Designing a nanobody against barstar

The target was barstar (barnase inhibitor) from Flavobacterium croceum, possibly one domain of it.

Target sequence: MNKDTIKQALLLNGAKCNTKQELFSYFASKLDFPDYFGNNWDAFEEIINDISYKNVVIFYNLEQCLPNDTENKTILFDILNQYNQDNKIVFYYLNSAF

Starting nanobody, numbered sequentially rather than by an antibody scheme: DVQLVESGGGLVQPGGSLRLSCAASGRTFNPDISGWFRQAPGKAREFVVAIIRRDGTDDAVSLEGRFTISRDNAKNTVYLQINSLRPEDTAVYYCASGSTLTTPGGRPFLILDYWGQGTLVTVSS

The predicted pose of the binder on its target:
Amino acid sequence: MNKDTIKQALLLNGAKCNTKQELFSYFASKLDFPDYFGNNWDAFEEIINDISYKNVVIFYNLEQCLPNDTENKTILFDILNQYNQDNKIVFYYLNSAF
Amino acid sequence: DVQLVESGGGLVQPGGSLRLSCAASGRTFNPDISGWFRQAPGKAREFVVAIIRRDGTDDAVSLEGRFTISRDNAKNTVYLQINSLRPEDTAVYYCASGSTLTTPGGRPFLILDYWGQGTLVTVSS
């Protein structure tokens, strides 16, 4: 049996994503989006589905992510949930109980 | 109820190593997630390392390779090994345990129901 390799976590802080524009900039930086990212949901979805990460992503402070923008928050999580079902990257959602 | 008790904190020199223990009291305890978080003065609490159960297997996930986690089921104890200690590792370290909850939309939430009291690690320069 090979030694288990500990996967490195990539942490996404929902408090950095108060608006859609902040969210796009934050994800582009943290997930290393290509320079041609067009800052819209269609582009975001395409890039998320094309990027292959070997890390586990932990997305926390979810209540602070897009706190006054339920419509865009729904779009975001639909995209991430579809990605999780396709098993390309594992997004775990951490309760912000700290 | 379950109590988590951390031990092993203290004063260490840079470059050293430290092992923290988190013992669960009183009964069989088999959480979906066990992990360690830390909080440095003036900062928000930060994820350090965890074991997350997925599809009947455990995934170990860490902030970086200097942090490793192990579990001794016979002792109901989870360990955090911190290697190559740096002054920026100075913090109160908390162990936490909990469960996963999948919402109707299929989102796997990590719910940390149990927290220890914290143990202080000080790395002097």

Nothing was measured experimentally; all structures and binding effects were computational predictions.

1. The first step changed the binder's Ile52 to Met, Pro108 to Tyr and Leu110 to Val. Ile52 had touched target Tyr92, Pro108 target Tyr93, and Leu110 target Tyr92 and Leu94. In a word, the prediction was worse. No reliable pose emerged to explain why, and the starting design remained the incumbent, the best so far.

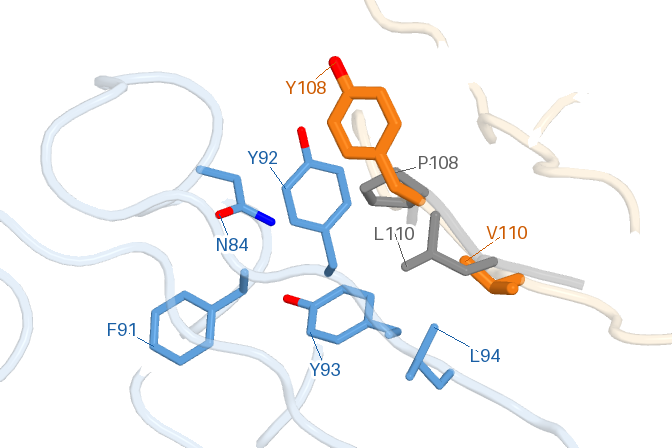
Leu110 to Val and Pro108 to Tyr near target Tyr92, Tyr93 and Leu94, with old side chains gray, new ones orange and target residues blue. Only one of the repeated predictions is pictured each time, with dashes for its possible hydrogen bonds; the discussion ignores those that don't recur across predictions.

2. The replacements were Leu110 to Ile and Leu112 to Phe, in the binder's CDR3 loop. Both leucines had rested against target Leu94. The resulting interface was predicted to bind worse. Its geometry was uncertain, but keeping both residues hydrophobic was apparently not enough.

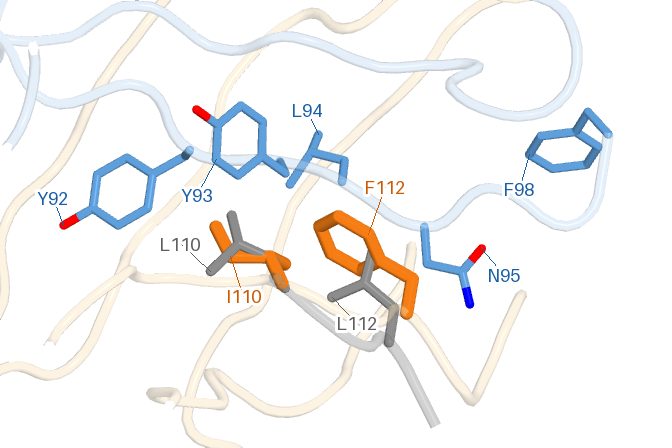
Leu110 to Ile and Leu112 to Phe near target Tyr92, Leu94 and Phe98.

3. This step combined Ile52 to Asp, Gly105 to Leu, Pro108 to Ala and Phe109 to Leu. Ile52 had contacted target Tyr92, Pro108 and Phe109 target Tyr93, and Gly105 nothing consistently. Modelled affinity probably sank below the incumbent's. Without a dependable structure, the cause remained open.

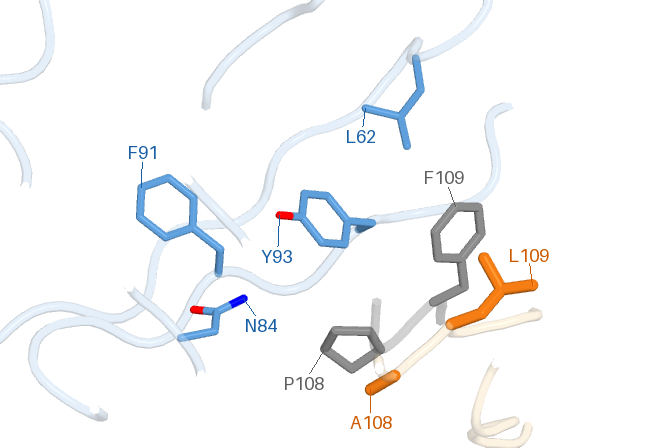
Pro108 to Ala and Phe109 to Leu, overlaid on the earlier pose near target Tyr93.

4. Next came Arg54 to Gly, Asp59 to Pro, Pro108 to Gly and Leu110 to Pro. Arg54 had touched target Tyr92, Asp59 had a salt bridge to target Lys7, and the other two had backbone hydrogen bonds with target Tyr93. With these replacements, the binder was expected to hold more loosely. It could not be placed reliably; proline lacks an amide hydrogen and may have disrupted backbone pairing.

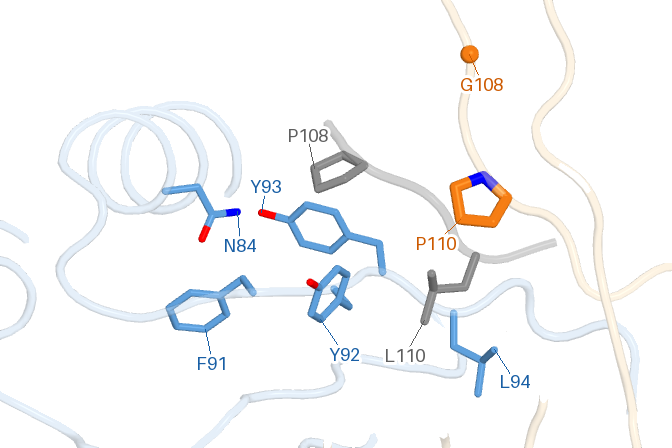
Leu110 to Pro and Pro108 to Gly, overlaid on the earlier pose near target Tyr92 and Tyr93.

5. Ile52 to Pro, Pro108 to Thr and Leu110 to Ser altered binder residues covering target Tyr92 through Leu94. Together they weakened predicted binding. The pose was unresolved, though lost nonpolar packing was a plausible cause.

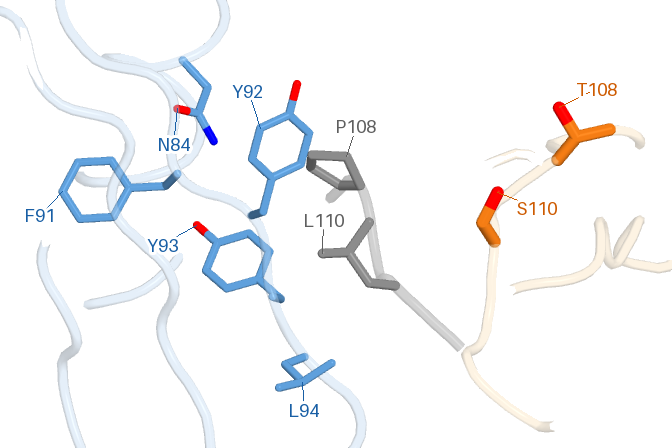
Leu110 to Ser and Pro108 to Thr, overlaid on the earlier pose near target Tyr93 and Leu94.

6. This step made Ile52 to Val, Gly105 to Leu and Leu110 to Glu. Ile52 and Leu110 had shared target Tyr92, while Gly105 had no steady partner. The one-word computed verdict was worse. No trustworthy arrangement emerged; burying glutamate's charge against a nonpolar patch may have been costly.

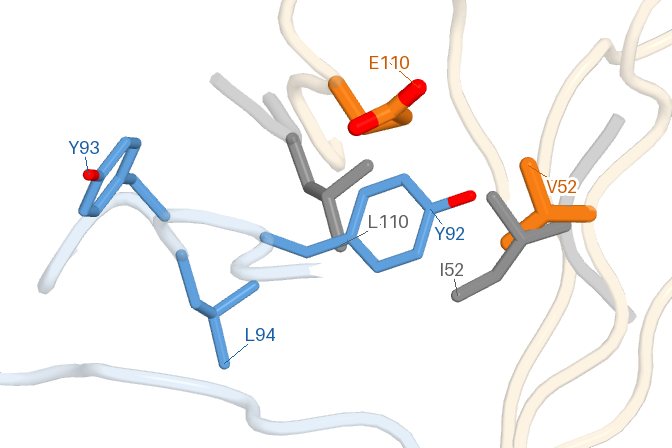
Leu110 to Glu and Ile52 to Val, overlaid on the earlier pose near target Tyr92 and Leu94.

7. The replacements were Asp55 to Ser, Asp58 to Tyr, Pro108 to Tyr and Phe109 to Leu. Neither aspartate had a stable contact; the other two had lain against target Tyr93. This interface was predicted to bind better, and the variant became the incumbent. Tyr108 kept the backbone bond to target Tyr93 and reached target Asn84, Val90 and Tyr92, while Leu109 stayed on target Tyr93. Binder Asp59 gained a hydrogen bond to target Tyr92, and Arg107 left target Asn81. The broad ring at 108 plausibly helped, although it was not tested alone and had also appeared in step 1.

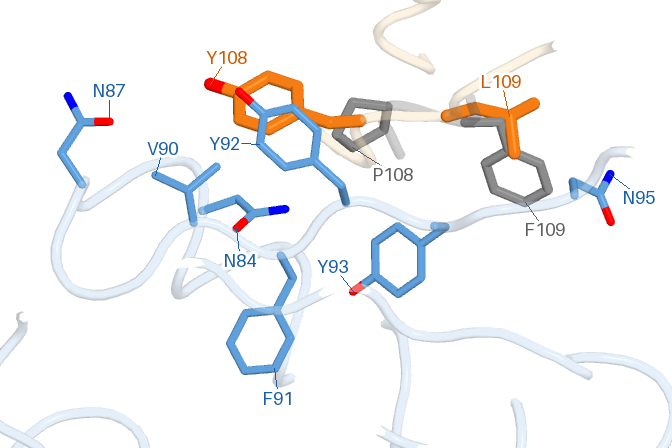
Pro108 to Tyr and Phe109 to Leu near target Asn84, Val90, Tyr92 and Tyr93.

8. Tyr108 to Phe and Leu110 to Gln changed two binder residues that had touched target Tyr92 and paired with the backbone of target Tyr93. Predicted affinity probably fell far below the incumbent's. No pose was convincing, and the effects of losing a hydroxyl and making position 110 polar could not be separated.

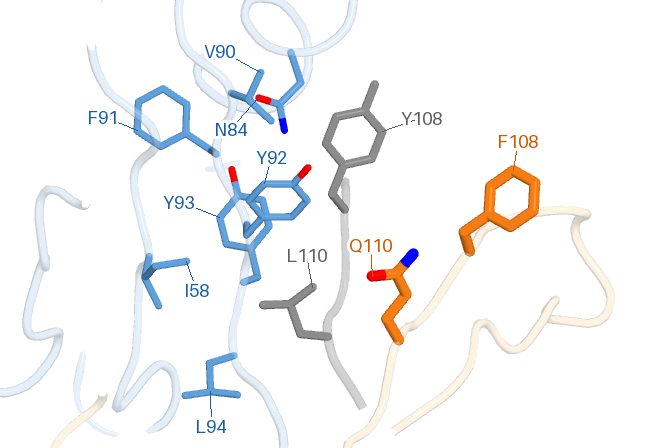
Leu110 to Gln and Tyr108 to Phe, overlaid on the earlier pose near target Tyr92 and Leu94.

9. Ile33 to Leu, Thr57 to Asp and Thr100 to Val involved binder positions without lasting target contacts. Once they were made, the binder was predicted to hold far more tightly, and it became the incumbent. Asp57 formed a salt bridge with target Lys3, while Leu33 and Val100 still lacked steady partners. Binder Phe47 gained target Phe98, Tyr108 lost target Asn84, and Leu110 gained packing against target Tyr93 but lost its backbone bond to target Asn95. Charge pairing or indirect loop adjustments may have contributed.

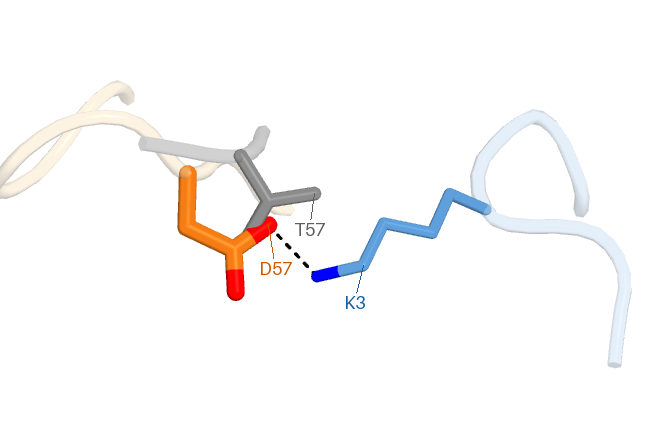
Thr57 to Asp near target Lys3.

10. Arg107 to Glu, Tyr108 to Arg and Leu109 to Pro followed. All three original residues had engaged target Tyr93, with Arg107 also against target Phe77 and Asn81. The combination greatly weakened computed binding. No reliable complex emerged; altered charges or proline's constrained backbone could have been responsible.

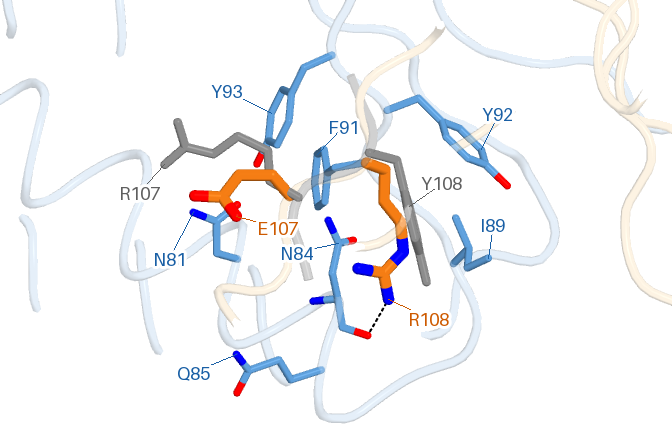
Tyr108 to Arg and Arg107 to Glu near target Asn81, Tyr92 and Tyr93.

11. This step paired Gly105 to Ser with Arg107 to Tyr. Gly105 had grazed target Asn81 and Gln85, and Arg107 had leaned on target Phe77, Asn81 and Tyr93. The prediction, in a word, was better, and both replacements were carried forward. Tyr107 kept those partners, perhaps suiting the aromatic patch better than a charged chain. Hydrogen bonds involving backbone atoms linked Ser105 to target Gln85 and binder Gly106 to target Asn84. The Asp57 salt bridge disappeared, suggesting that it was dispensable.

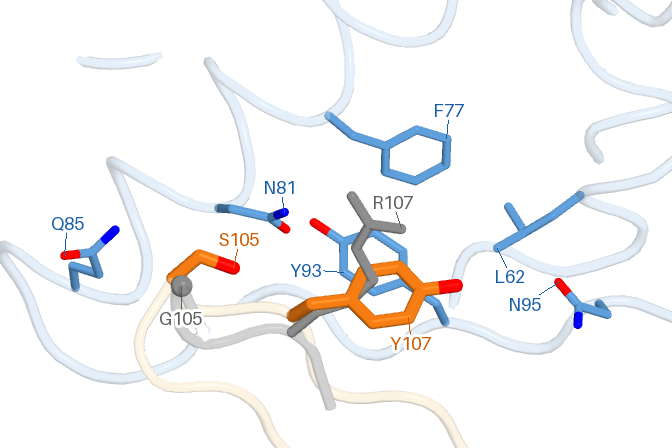
Arg107 to Tyr and Gly105 to Ser near target Phe77, Asn81, Gln85 and Tyr93.

12. The replacements were Arg54 to Gln, Ser105 to Ala, Tyr107 to Ile and Tyr108 to Thr. Arg54 had hydrogen-bonded to target Tyr92 and Ser105 to target Gln85; the tyrosines had covered target Phe77, Asn81, Tyr92 and Tyr93. The modelled interface bound far worse. Both hydrogen bonds vanished, as did Gly106's, and Ile107 missed target Phe77. These losses probably outweighed new packing on target Leu11 and Leu94.

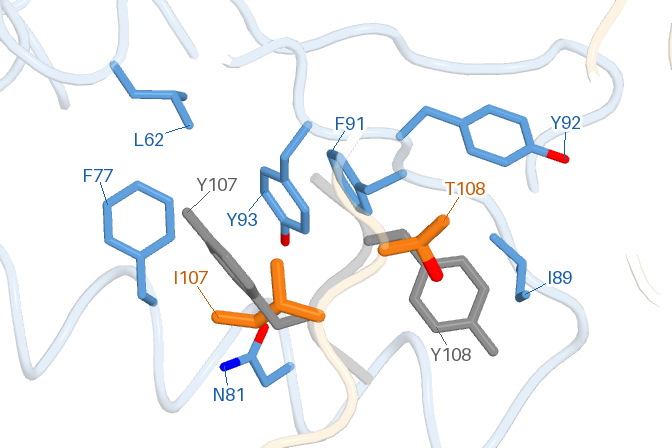
Tyr108 to Thr and Tyr107 to Ile near target Phe77, Tyr92 and Tyr93.

13. Ile52 to Phe and Tyr108 to Gln changed two binder neighbors of target Tyr92. Computed affinity probably dropped far below the incumbent's. Both still touched that tyrosine, but the pose shifted: the binder gained contacts with target Leu94 and Asn95, Phe47 left target Ala9 and Phe98, and Gly106 lost its hydrogen bond. Extra bulk at 52 or the missing ring at 108 may have moved the binder.

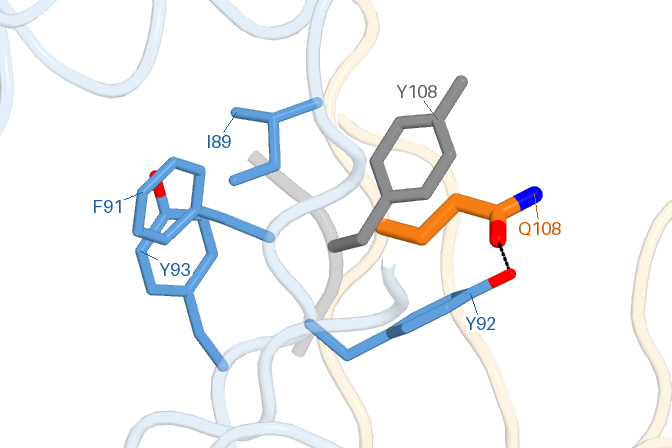
Tyr108 to Gln near target Tyr92 and Tyr93.

14. This step made Tyr108 to Arg, Leu110 to Ser and Leu112 to Phe. The first two had engaged target Tyr92 and Tyr93, and Leu112 target Leu94. So altered, the binder was expected to hold far more loosely. Its placement was uncertain, leaving disrupted hydrophobic packing only a conjecture.

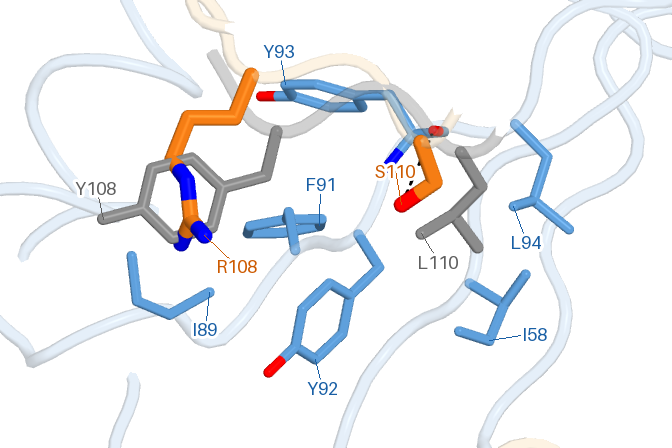
Tyr108 to Arg and Leu110 to Ser near target Tyr92, Tyr93 and Leu94.

15. Ser105 to Asp accompanied Tyr108 to Arg. Ser105 had bonded to target Gln85, and Tyr108 had engaged target Tyr92 and Tyr93. The pair sharply weakened predicted binding. Arg108 retained those contacts, but Asp105 merely brushed target Asn81, and Gly106 lost its bond to target Asn84. A looser attachment to the target helix was a likely reason.

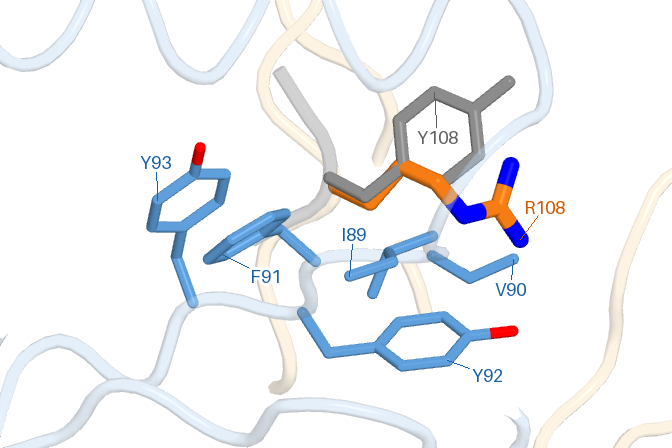
Tyr108 to Arg near target Val90, Tyr92 and Tyr93.

16. The replacements were Ile52 to Met, Gly106 to Ser and Leu110 to Asp. Ile52 and Leu110 had touched target Tyr92, and Gly106 had bonded to target Asn84. In short, the prediction was far worse. No credible pose emerged; a charge at 110 or lost flexibility at 106 might have been the cause.

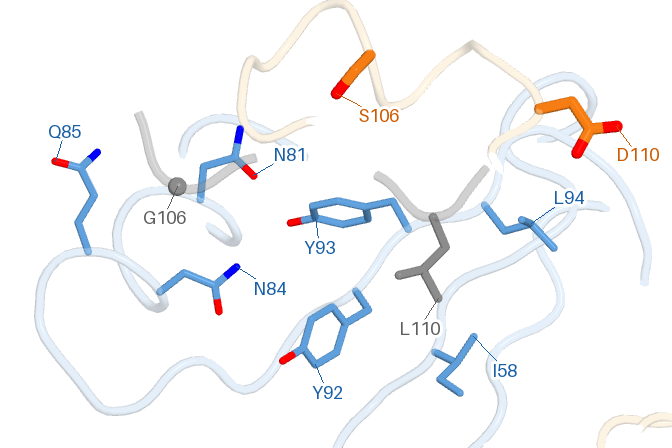
Leu110 to Asp and Gly106 to Ser, overlaid on the earlier pose near target Asn84 and Tyr92.

The best design overall came from step 11. It carried all the replacements of steps 7, 9 and 11 and was predicted to bind far better than the start.

Final sequence: DVQLVESGGGLVQPGGSLRLSCAASGRTFNPDLSGWFRQAPGKAREFVVAIIRRSGDYDAVSLEGRFTISRDNAKNTVYLQINSLRPEDTAVYYCASGSVLTTPSGYYLLILDYWGQGTLVTVSS

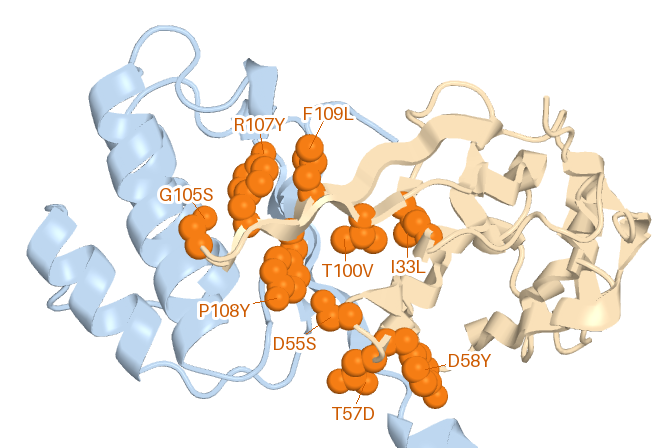
The final complex, with the target pale blue, the binder pale orange and side chains differing from the start as orange spheres.

The predictions favored a binder that paired with the target's strands and covered their nonpolar side chains. Binder Ala60 and Ser62 bonded to the backbone at target Lys7 and Ala9, while Tyr108 and Leu110 paired with target Tyr93. Hydrophobic Ile52, Leu109, Leu110 and Leu112 covered target Tyr92 through Leu94, and the framework aromatics Phe37, Phe47 and Trp115, never varied, met target Phe98. Binder Arg54 and Asp59 supplied hydrogen bonds to target Tyr92, with Asp59 also bridging to target Lys7.

In CDR3, the favored combination was small residues, Ser105 and Gly106, beside the target helix, followed by tyrosines at 107 and 108. The predictions argued against replacing binder Ile52, Leu110 or an installed Tyr108: every such variant fared worse, even with similar side chains. Because replacements always came in groups, these preferences remained inferences.